Client: What chemical problem does this site on a bacterial HicB family protein pose for a minibinder?

The target sequence is: MNNNHYTYRVLWSQEDEEYVGLCAEFPSLSWLDVQAEKALKGIMDLVSEVVEDMQHNGEEVPVPLSHGKYSGKFQLRIPPELHRKLAIQAAENGVSLNRYISSKL

The 66-residue starting binder is: NPPSPYTLGGYFLRKHSKSDEVVIYDNNGNIVAAVPAEKLEEAIRRMPEEFIARHLSVILKAIRKQ

Co-folded model of the target and the binder:
């Protein structure tokens, strides 16, 4: 059986006084319940139904984030003034720009 | 501003357990609709949200099974 391997999270929402079940690959969807276990099951069941519907319609389903290859290298596009600020701050701290940016994440 | 395939520039749908209402949030976290499930189709039709609208029947089925 195909296992989608999607990334789920359950968070307490003080505003809603419920747990919120979330799926990273389907950010428009959530499922709330006062019991954390039911919030998780609810979002998992919802995503499963949506994926089946997408497959029936011939839509591409999201590739699980867990299946990606991550080299640790990527291009970051930022405003030129922010780039200058970070470059100056890195120099002031005696580190490379990449090392400085990494320390702030 | 291009959204992610599923939410950027769009709306978030939350099913609450404490009421019969489905609440829809915008990208900033503001509530833009709070409607009973039977009125969700009408509410979605008035919004530029394609993912929820495209899968609305399945979403409603999931909500009603709770």
């Amino acid at each position: 059986m195909n296992n989608n391997h999607y990334t789920y999270r359950v968070l307490w929402s003080q505003e809603d006084e419920e747990y919120v079940g979330l799926c990273a690959e389907f950010p428009s969807l959530s499922w709330l319940d006062v019991q954390a276990e039911k919030a998780l099951k609810g979002i998992m069941d919802l995503v499963s139904e949506v994926v089946e519907d997408m497959q029936h319609n011939g839509e591409e389903v999201p590739v699980p984030l867990s299946h990606g290859k991550y080299s640790g290298k990527f291009q970051l596009r930022i405003p030129p003034e922010l780039h200058r600020k970070l470059a100056i701050q890195a120099a002031e701290n005696g580190v490379s720009l990449n090392r400085y940016i990494s320390s702030k994440l | 501003n291009p959204p992610s395939p599923y939410t950027l520039g769009g709306y978030f749908l939350r099913k609450h357990s404490k009421s019969d209402e489905v609440v829809i949030y915008d990208n900033n976290g503001n509530i833009v609709a709070a409607v009973p499930a039977e009125k969700l189709e009408e509410a979605i039709r008035r919004m530029p949200e394609e993912f929820i609208a495209r899968h609305l029947s399945v979403i409603l089925k999931a909500i009603r099974k709770q």

Consultant: The site mixes acidic side chains with hydrophobic ones across strands, loops and a helix. A binder has to cover nonpolar surface without stripping water from charged groups that find no new partner. The starting design has no reliably predicted placement on it. All structures and outcomes here are model predictions, untested by experiment.

Client: Round 1 is K15→E, in the binder's first strand. What does the lysine touch, and what does reversing its charge do?

Consultant: Without a dependable starting pose, no residue of that design can be assigned contacts. Computed binding goes down, and the placement stays uncertain. Extra negative charge may be unwelcome near an acidic target.

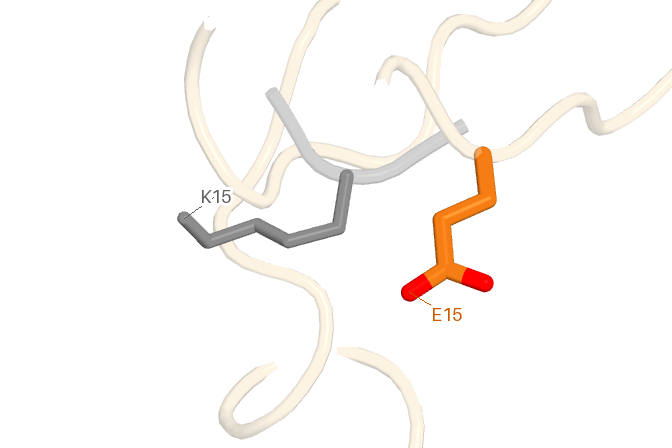
K15→E, with the old side chain gray and the new one orange; target residues, blue in close-ups, are too distant to be drawn here. Only one of the repeated predictions is pictured each time, with dashes for its possible hydrogen bonds; the discussion ignores those that don't recur across predictions.

Client: Round 2 tries I63→L in the binder's second helix. Does such a similar residue matter?

Consultant: It scores below the start, again without a trustworthy pose. Leucine keeps the size and hydrophobicity but moves the branch point, and no contacts explain the loss.

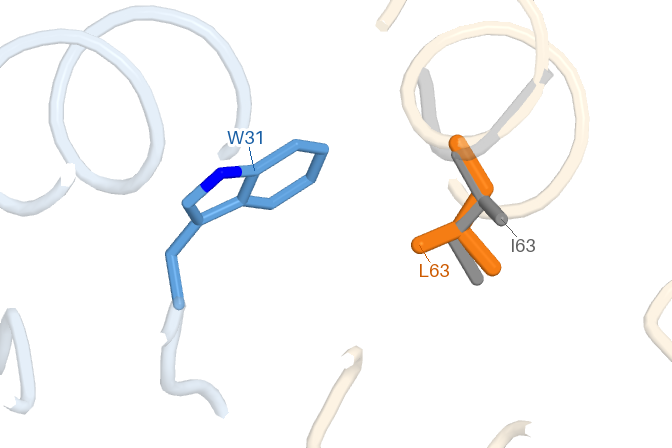
I63→L, shown with target W31.

Client: What about round 3, L13→E in the binder's first strand?

Consultant: Predicted binding is weaker, and the glutamate's partners are unknown. Trading a hydrophobic side chain for an acid could remove packing or add repulsion.

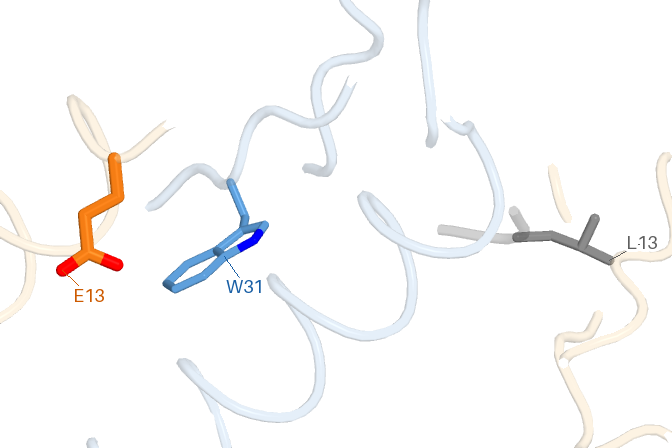
L13→E with target W31, the old binder overlaid on the new pose.

Client: Round 4 combines L13→D with Q66→Y, at the binder's C-terminus. How does the pair fare?

Consultant: It is less likely to bind, by the model, and its placement is unresolved. Aspartate generally suits strands poorly, but the effects of the two replacements cannot be separated.

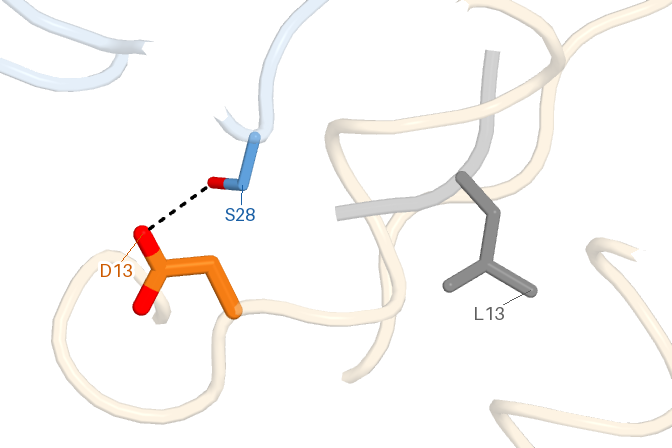
L13→D with target S28, the old binder overlaid on the new pose.

Client: Round 5 puts T7→M in the binder's opening loop. What follows?

Consultant: Computed binding is about unchanged, so threonine stays. The methionine rests against target P27, a reasonable nonpolar pairing that apparently adds too little to matter.

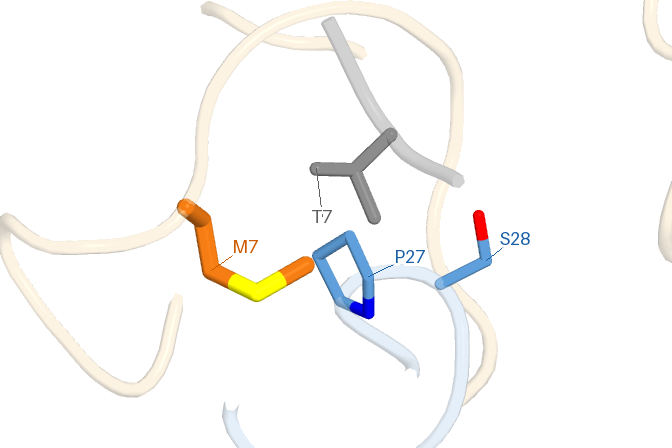
T7→M with target P27 and S28, the old binder overlaid on the new pose.

Client: Round 6 pairs Y6→V in that loop with I59→E in the second helix. What happens?

Consultant: The pair is predicted to diminish binding, and no clear pose emerges. One replacement removes an aromatic ring and the other turns a hydrophobic residue into an acid. Either could be responsible.

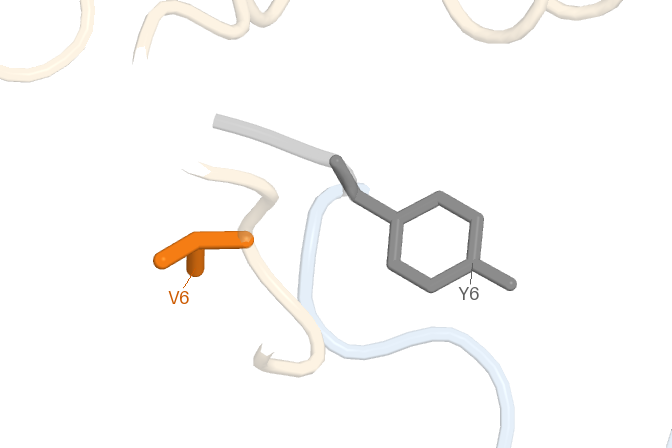
Y6→V, the old binder overlaid on the new pose, with no target residue near enough to draw.

Client: And round 7, with R54→Q and I63→K, both in the binder's second helix?

Consultant: That variant scores below the start. A positive charge leaves one position and appears at a formerly hydrophobic one, but with no reliable contacts neither change can be singled out.

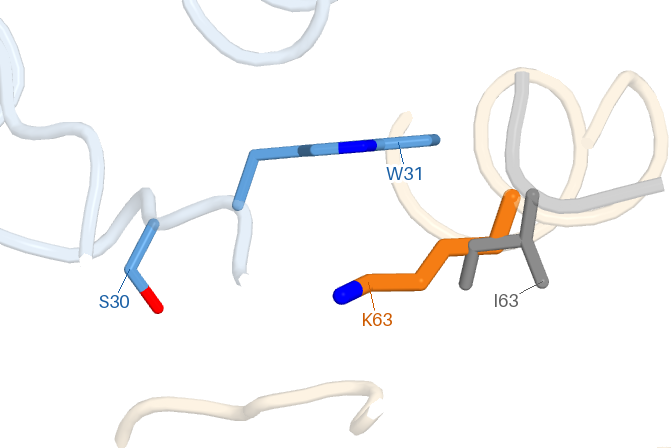
I63→K, shown with target S30 and W31.

Client: Round 8 is F12→R, in the binder's first strand. What does an added positive charge do?

Consultant: Computed binding goes down, with the pose still unsettled. The cause is unclear, though simply opposing the target's charge appears insufficient.

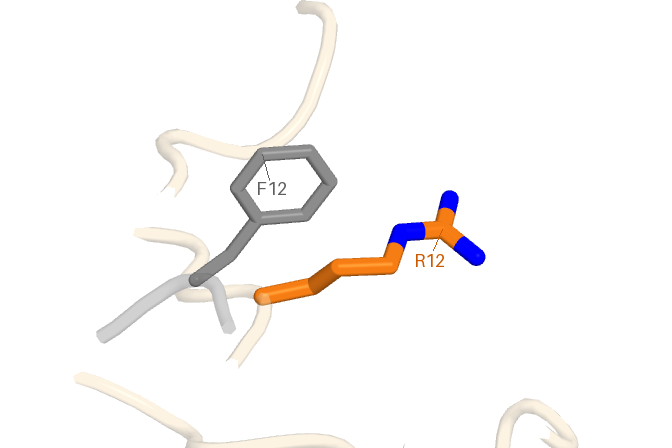
F12→R, the old binder overlaid on the new pose, with no target residue in drawing range.

Client: Round 9 tries L13→N. How does a neutral amide do there?

Consultant: Predicted binding is weaker, and no contacts can be assigned. Since asparagine is uncharged, repulsion alone is unlikely to explain the losses at this position.

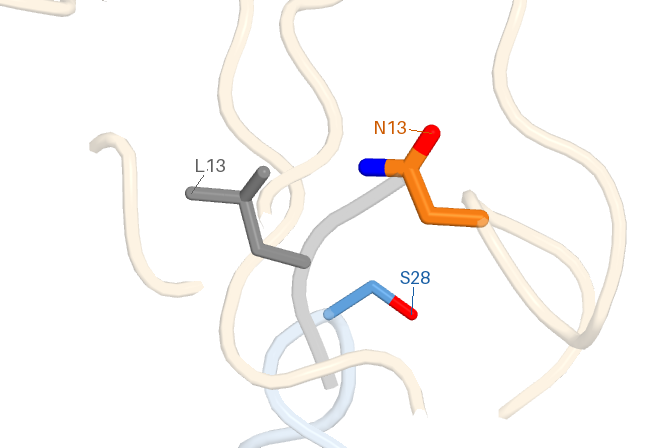
L13→N with target S28, the old binder overlaid on the new pose.

Client: And the ring that L13→H brings in round 10?

Consultant: It is less likely to bind, by the model, and also lacks a firm placement. Glutamate, aspartate, asparagine and histidine are all more polar than leucine, which suggests that binder position 13 needs a hydrophobic side chain.

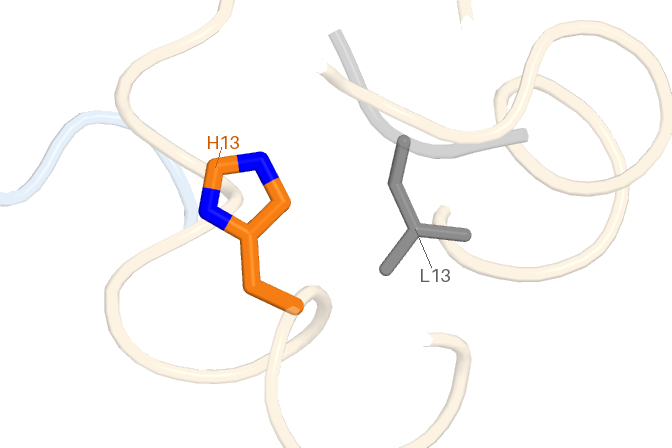
L13→H, the old binder overlaid on the new pose, with no target residue close enough to show.

Client: Round 11 shortens a side chain in the binder's second helix, I59→V. What is the result?

Consultant: It scores below the start, which remains the best design so far. Valine is one carbon smaller and still beta-branched. The pose is too uncertain to show why that hurts.

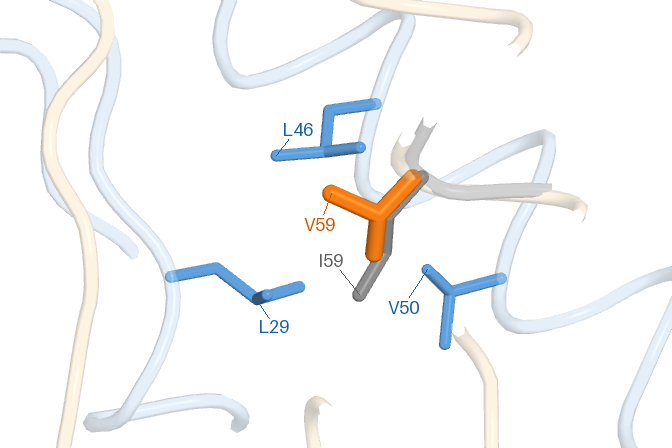
I59→V, shown with target L29, L46 and V50.

Client: Round 12 combines L8→R in the opening loop with I59→Q. How does that compare?

Consultant: Neither old residue has known contacts. Predicted binding is stronger, and both replacements are carried forward. Binder R8 only grazes target P27, while binder Q59 lies against target L29. Arginine may complement the acidic surface, and glutamine generally suits a helix better than beta-branched residues do, but neither can be credited alone.

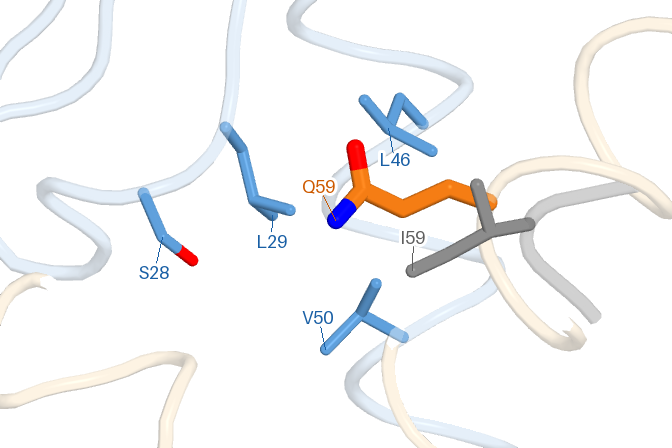
I59→Q, shown with target S28, L29, L46 and V50.

Client: Round 13 makes K15→Y on that design. What is the lysine doing, and what changes?

Consultant: It makes only glancing contact with target L32. Computed binding goes up by a large margin, making this the best design so far. Binder Y15 packs against target W31, and its backbone hydrogen-bonds to the backbones of target S30 and L32. Binder S17 also gains hydrogen bonds to the target's L32 backbone and to D33. In exchange, binder P5 and H16 lose hydrogen bonds to target S28 and D16, respectively, and binder Y6 leaves target F26.

Client: How could a side chain change backbone bonding?

Consultant: Tyrosine favors strand geometry, and its ring offers tryptophan a broad surface. Together these probably hold the binder's strand in register with the target's. Lysine and the glutamate tried earlier offer no such ring.

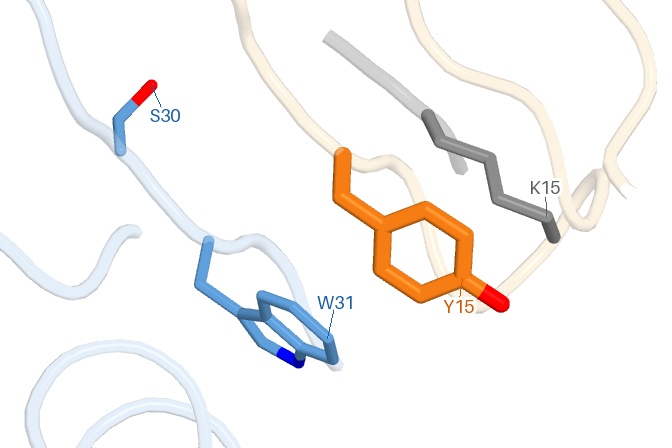
K15→Y, shown with target S30 and W31.

Client: Round 14 returns to the binder's second helix with Q59→A. How does it do?

Consultant: The glutamine now sits against target L46. The replacement is predicted to boost binding and is kept. Alanine scarcely reaches L46, but binder L13 now packs against that leucine, binder A62 meets target D45, and binder K65 gains a backbone-mediated hydrogen bond with target K41. Binder H16 and H55 lose packing against target L32 and L29, respectively, and binder S17 loses a hydrogen bond with target E18.

Alanine is both small and helix-favoring, so it may let its neighbors settle onto the target. Size alone is an incomplete explanation, since valine scores below isoleucine in the starting design.

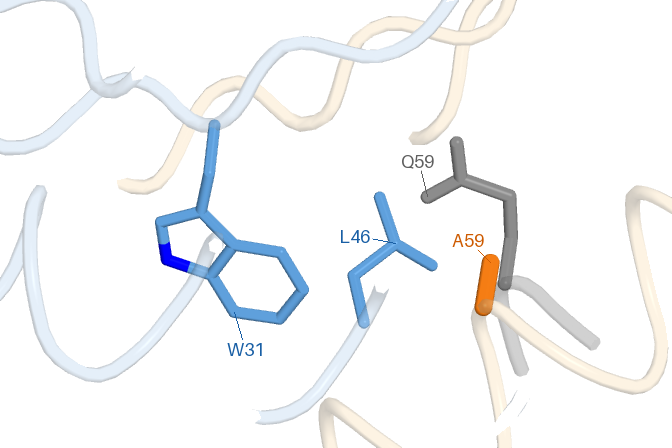
Q59→A, shown with target W31 and L46.

Client: Round 15 is K18→N, in the loop after the binder's first strand. What is at stake?

Consultant: The lysine forms a salt bridge with target E17, hydrogen-bonds to its backbone, and has packing and a backbone hydrogen bond with target E18. The variant scores about level with the best design so far and is not kept. Asparagine retains the E18 contacts and loses those with E17, while binder N1 gains packing against target E60 and binder L13 a backbone hydrogen bond with target S30. Those gains may compensate, or the salt bridge may be worth little.

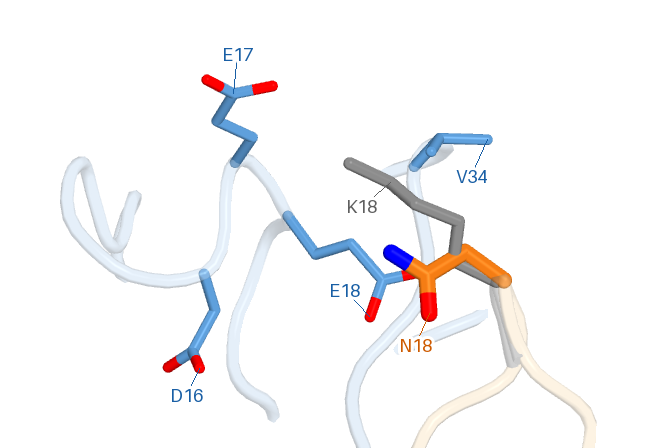
K18→N, shown with target D16, E17, E18 and V34.

Client: Round 16 tries F12→K. Does the ring matter?

Consultant: The phenylalanine leans on target S28. Predicted binding is essentially the same, so F12 stays. Lysine touches the same serine, presumably through its hydrocarbon stem, so this contact seems not to need a ring. Arginine's loss here comes in the starting design, so tolerance may depend on the rest of the interface.

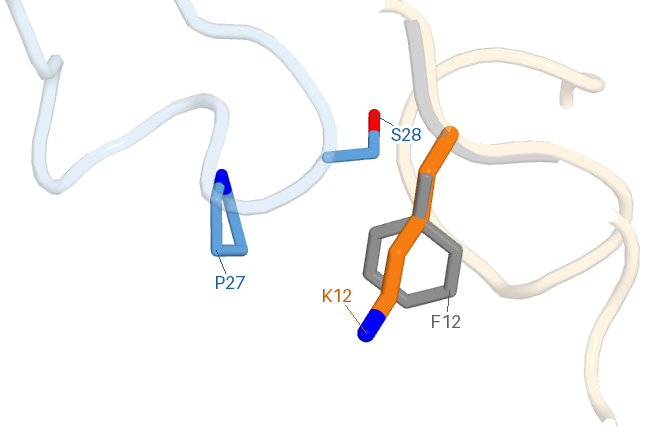
F12→K, shown with target P27 and S28.

Client: What about round 17, K65→V, near the end of the binder's second helix?

Consultant: Besides its hydrogen bond with target K41, the lysine packs against target D45 and forms a salt bridge with target E49. Computed binding hardly moves, and lysine is retained. Valine only brushes those residues, and binder A62 loses its contact with D45. The lysine's interactions may barely repay the cost of taking charged groups out of water.

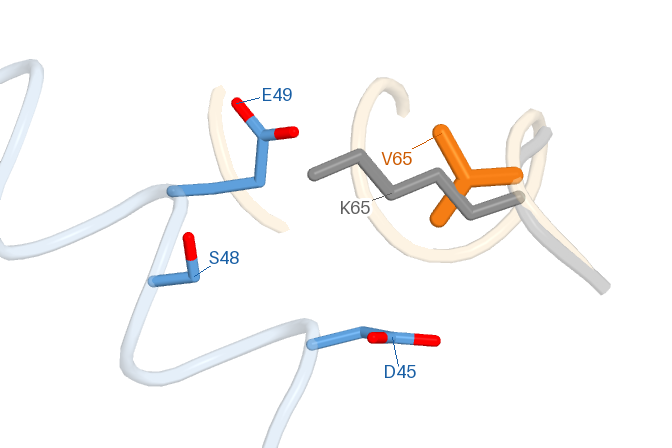
K65→V, shown with target D45, S48 and E49.

Client: Round 18 pairs S17→A, in the loop, with K65→R. How do they fare?

Consultant: Binder K65 has the contacts just described. Binder S17 pairs backbone to backbone with target L32, and also hydrogen-bonds through its side chain to that backbone and to target D33, against which it packs. The variant is about as likely to bind, by the model, so neither replacement is kept.

Alanine preserves the backbone pairing and packing, loses the hydroxyl's bonds, and adds a backbone hydrogen bond with target E18. Arginine keeps the K41 bond, forms salt bridges with target D45 and E49, and hydrogen-bonds to target S48. Elsewhere, binder K18 reaches target V34, and binder R14 loses its salt bridge with target D16. Gains and losses may cancel, or both positions may simply be tolerant.

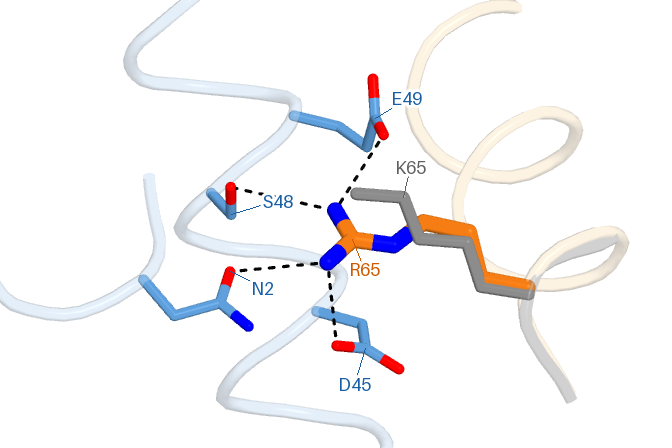
K65→R, shown with target N2, D45, S48 and E49.

Client: Which design ranks highest overall?

Consultant: The one from round 14, carrying L8→R, K15→Y and I59→A relative to the start. Its predicted binding is far stronger, and its interface is modelled with confidence.

Its sequence is: NPPSPYTRGGYFLRYHSKSDEVVIYDNNGNIVAAVPAEKLEEAIRRMPEEFIARHLSVALKAIRKQ

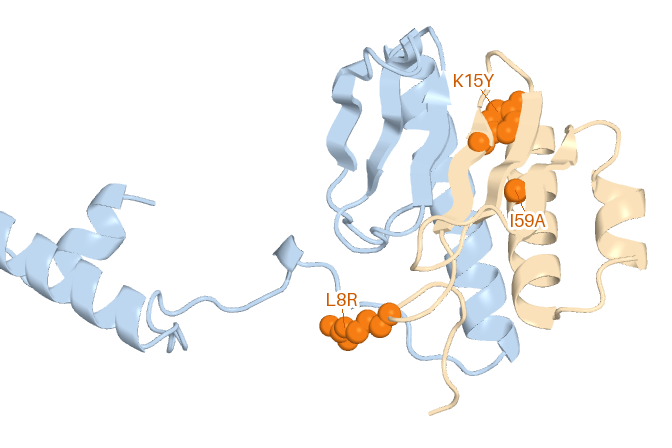
The whole final complex, with the target pale blue, the binder pale orange, and the side chains that differ from the start as orange spheres.

Client: So what does this target want from a binder?

Consultant: The predictions favor a strand that pairs with the backbone of target S28, S30 and L32, through binder positions 13, 15 and 17. They favor aromatic tyrosine at 15, against target W31, and hydrophobic leucine at 13, against target L46.

Alongside it, they favor a helix with alanine rather than glutamine at 59. Binder A62, I63 and Q66 gather around target W31, and binder V58 and the loop residue Y6 cover target V50. Binder R14, K18, R54 and K65 meet the target's acids, though the salt bridges at 18 and 65 appear dispensable. Binder R8 has no demonstrated role of its own.

The predictions argue against polar residues at 13 and glutamate at 15, and, in the starting design, against even the conservative valine at 59 or leucine at 63. Overall, they favor strand pairing and well-fitted nonpolar packing over extra charged contacts.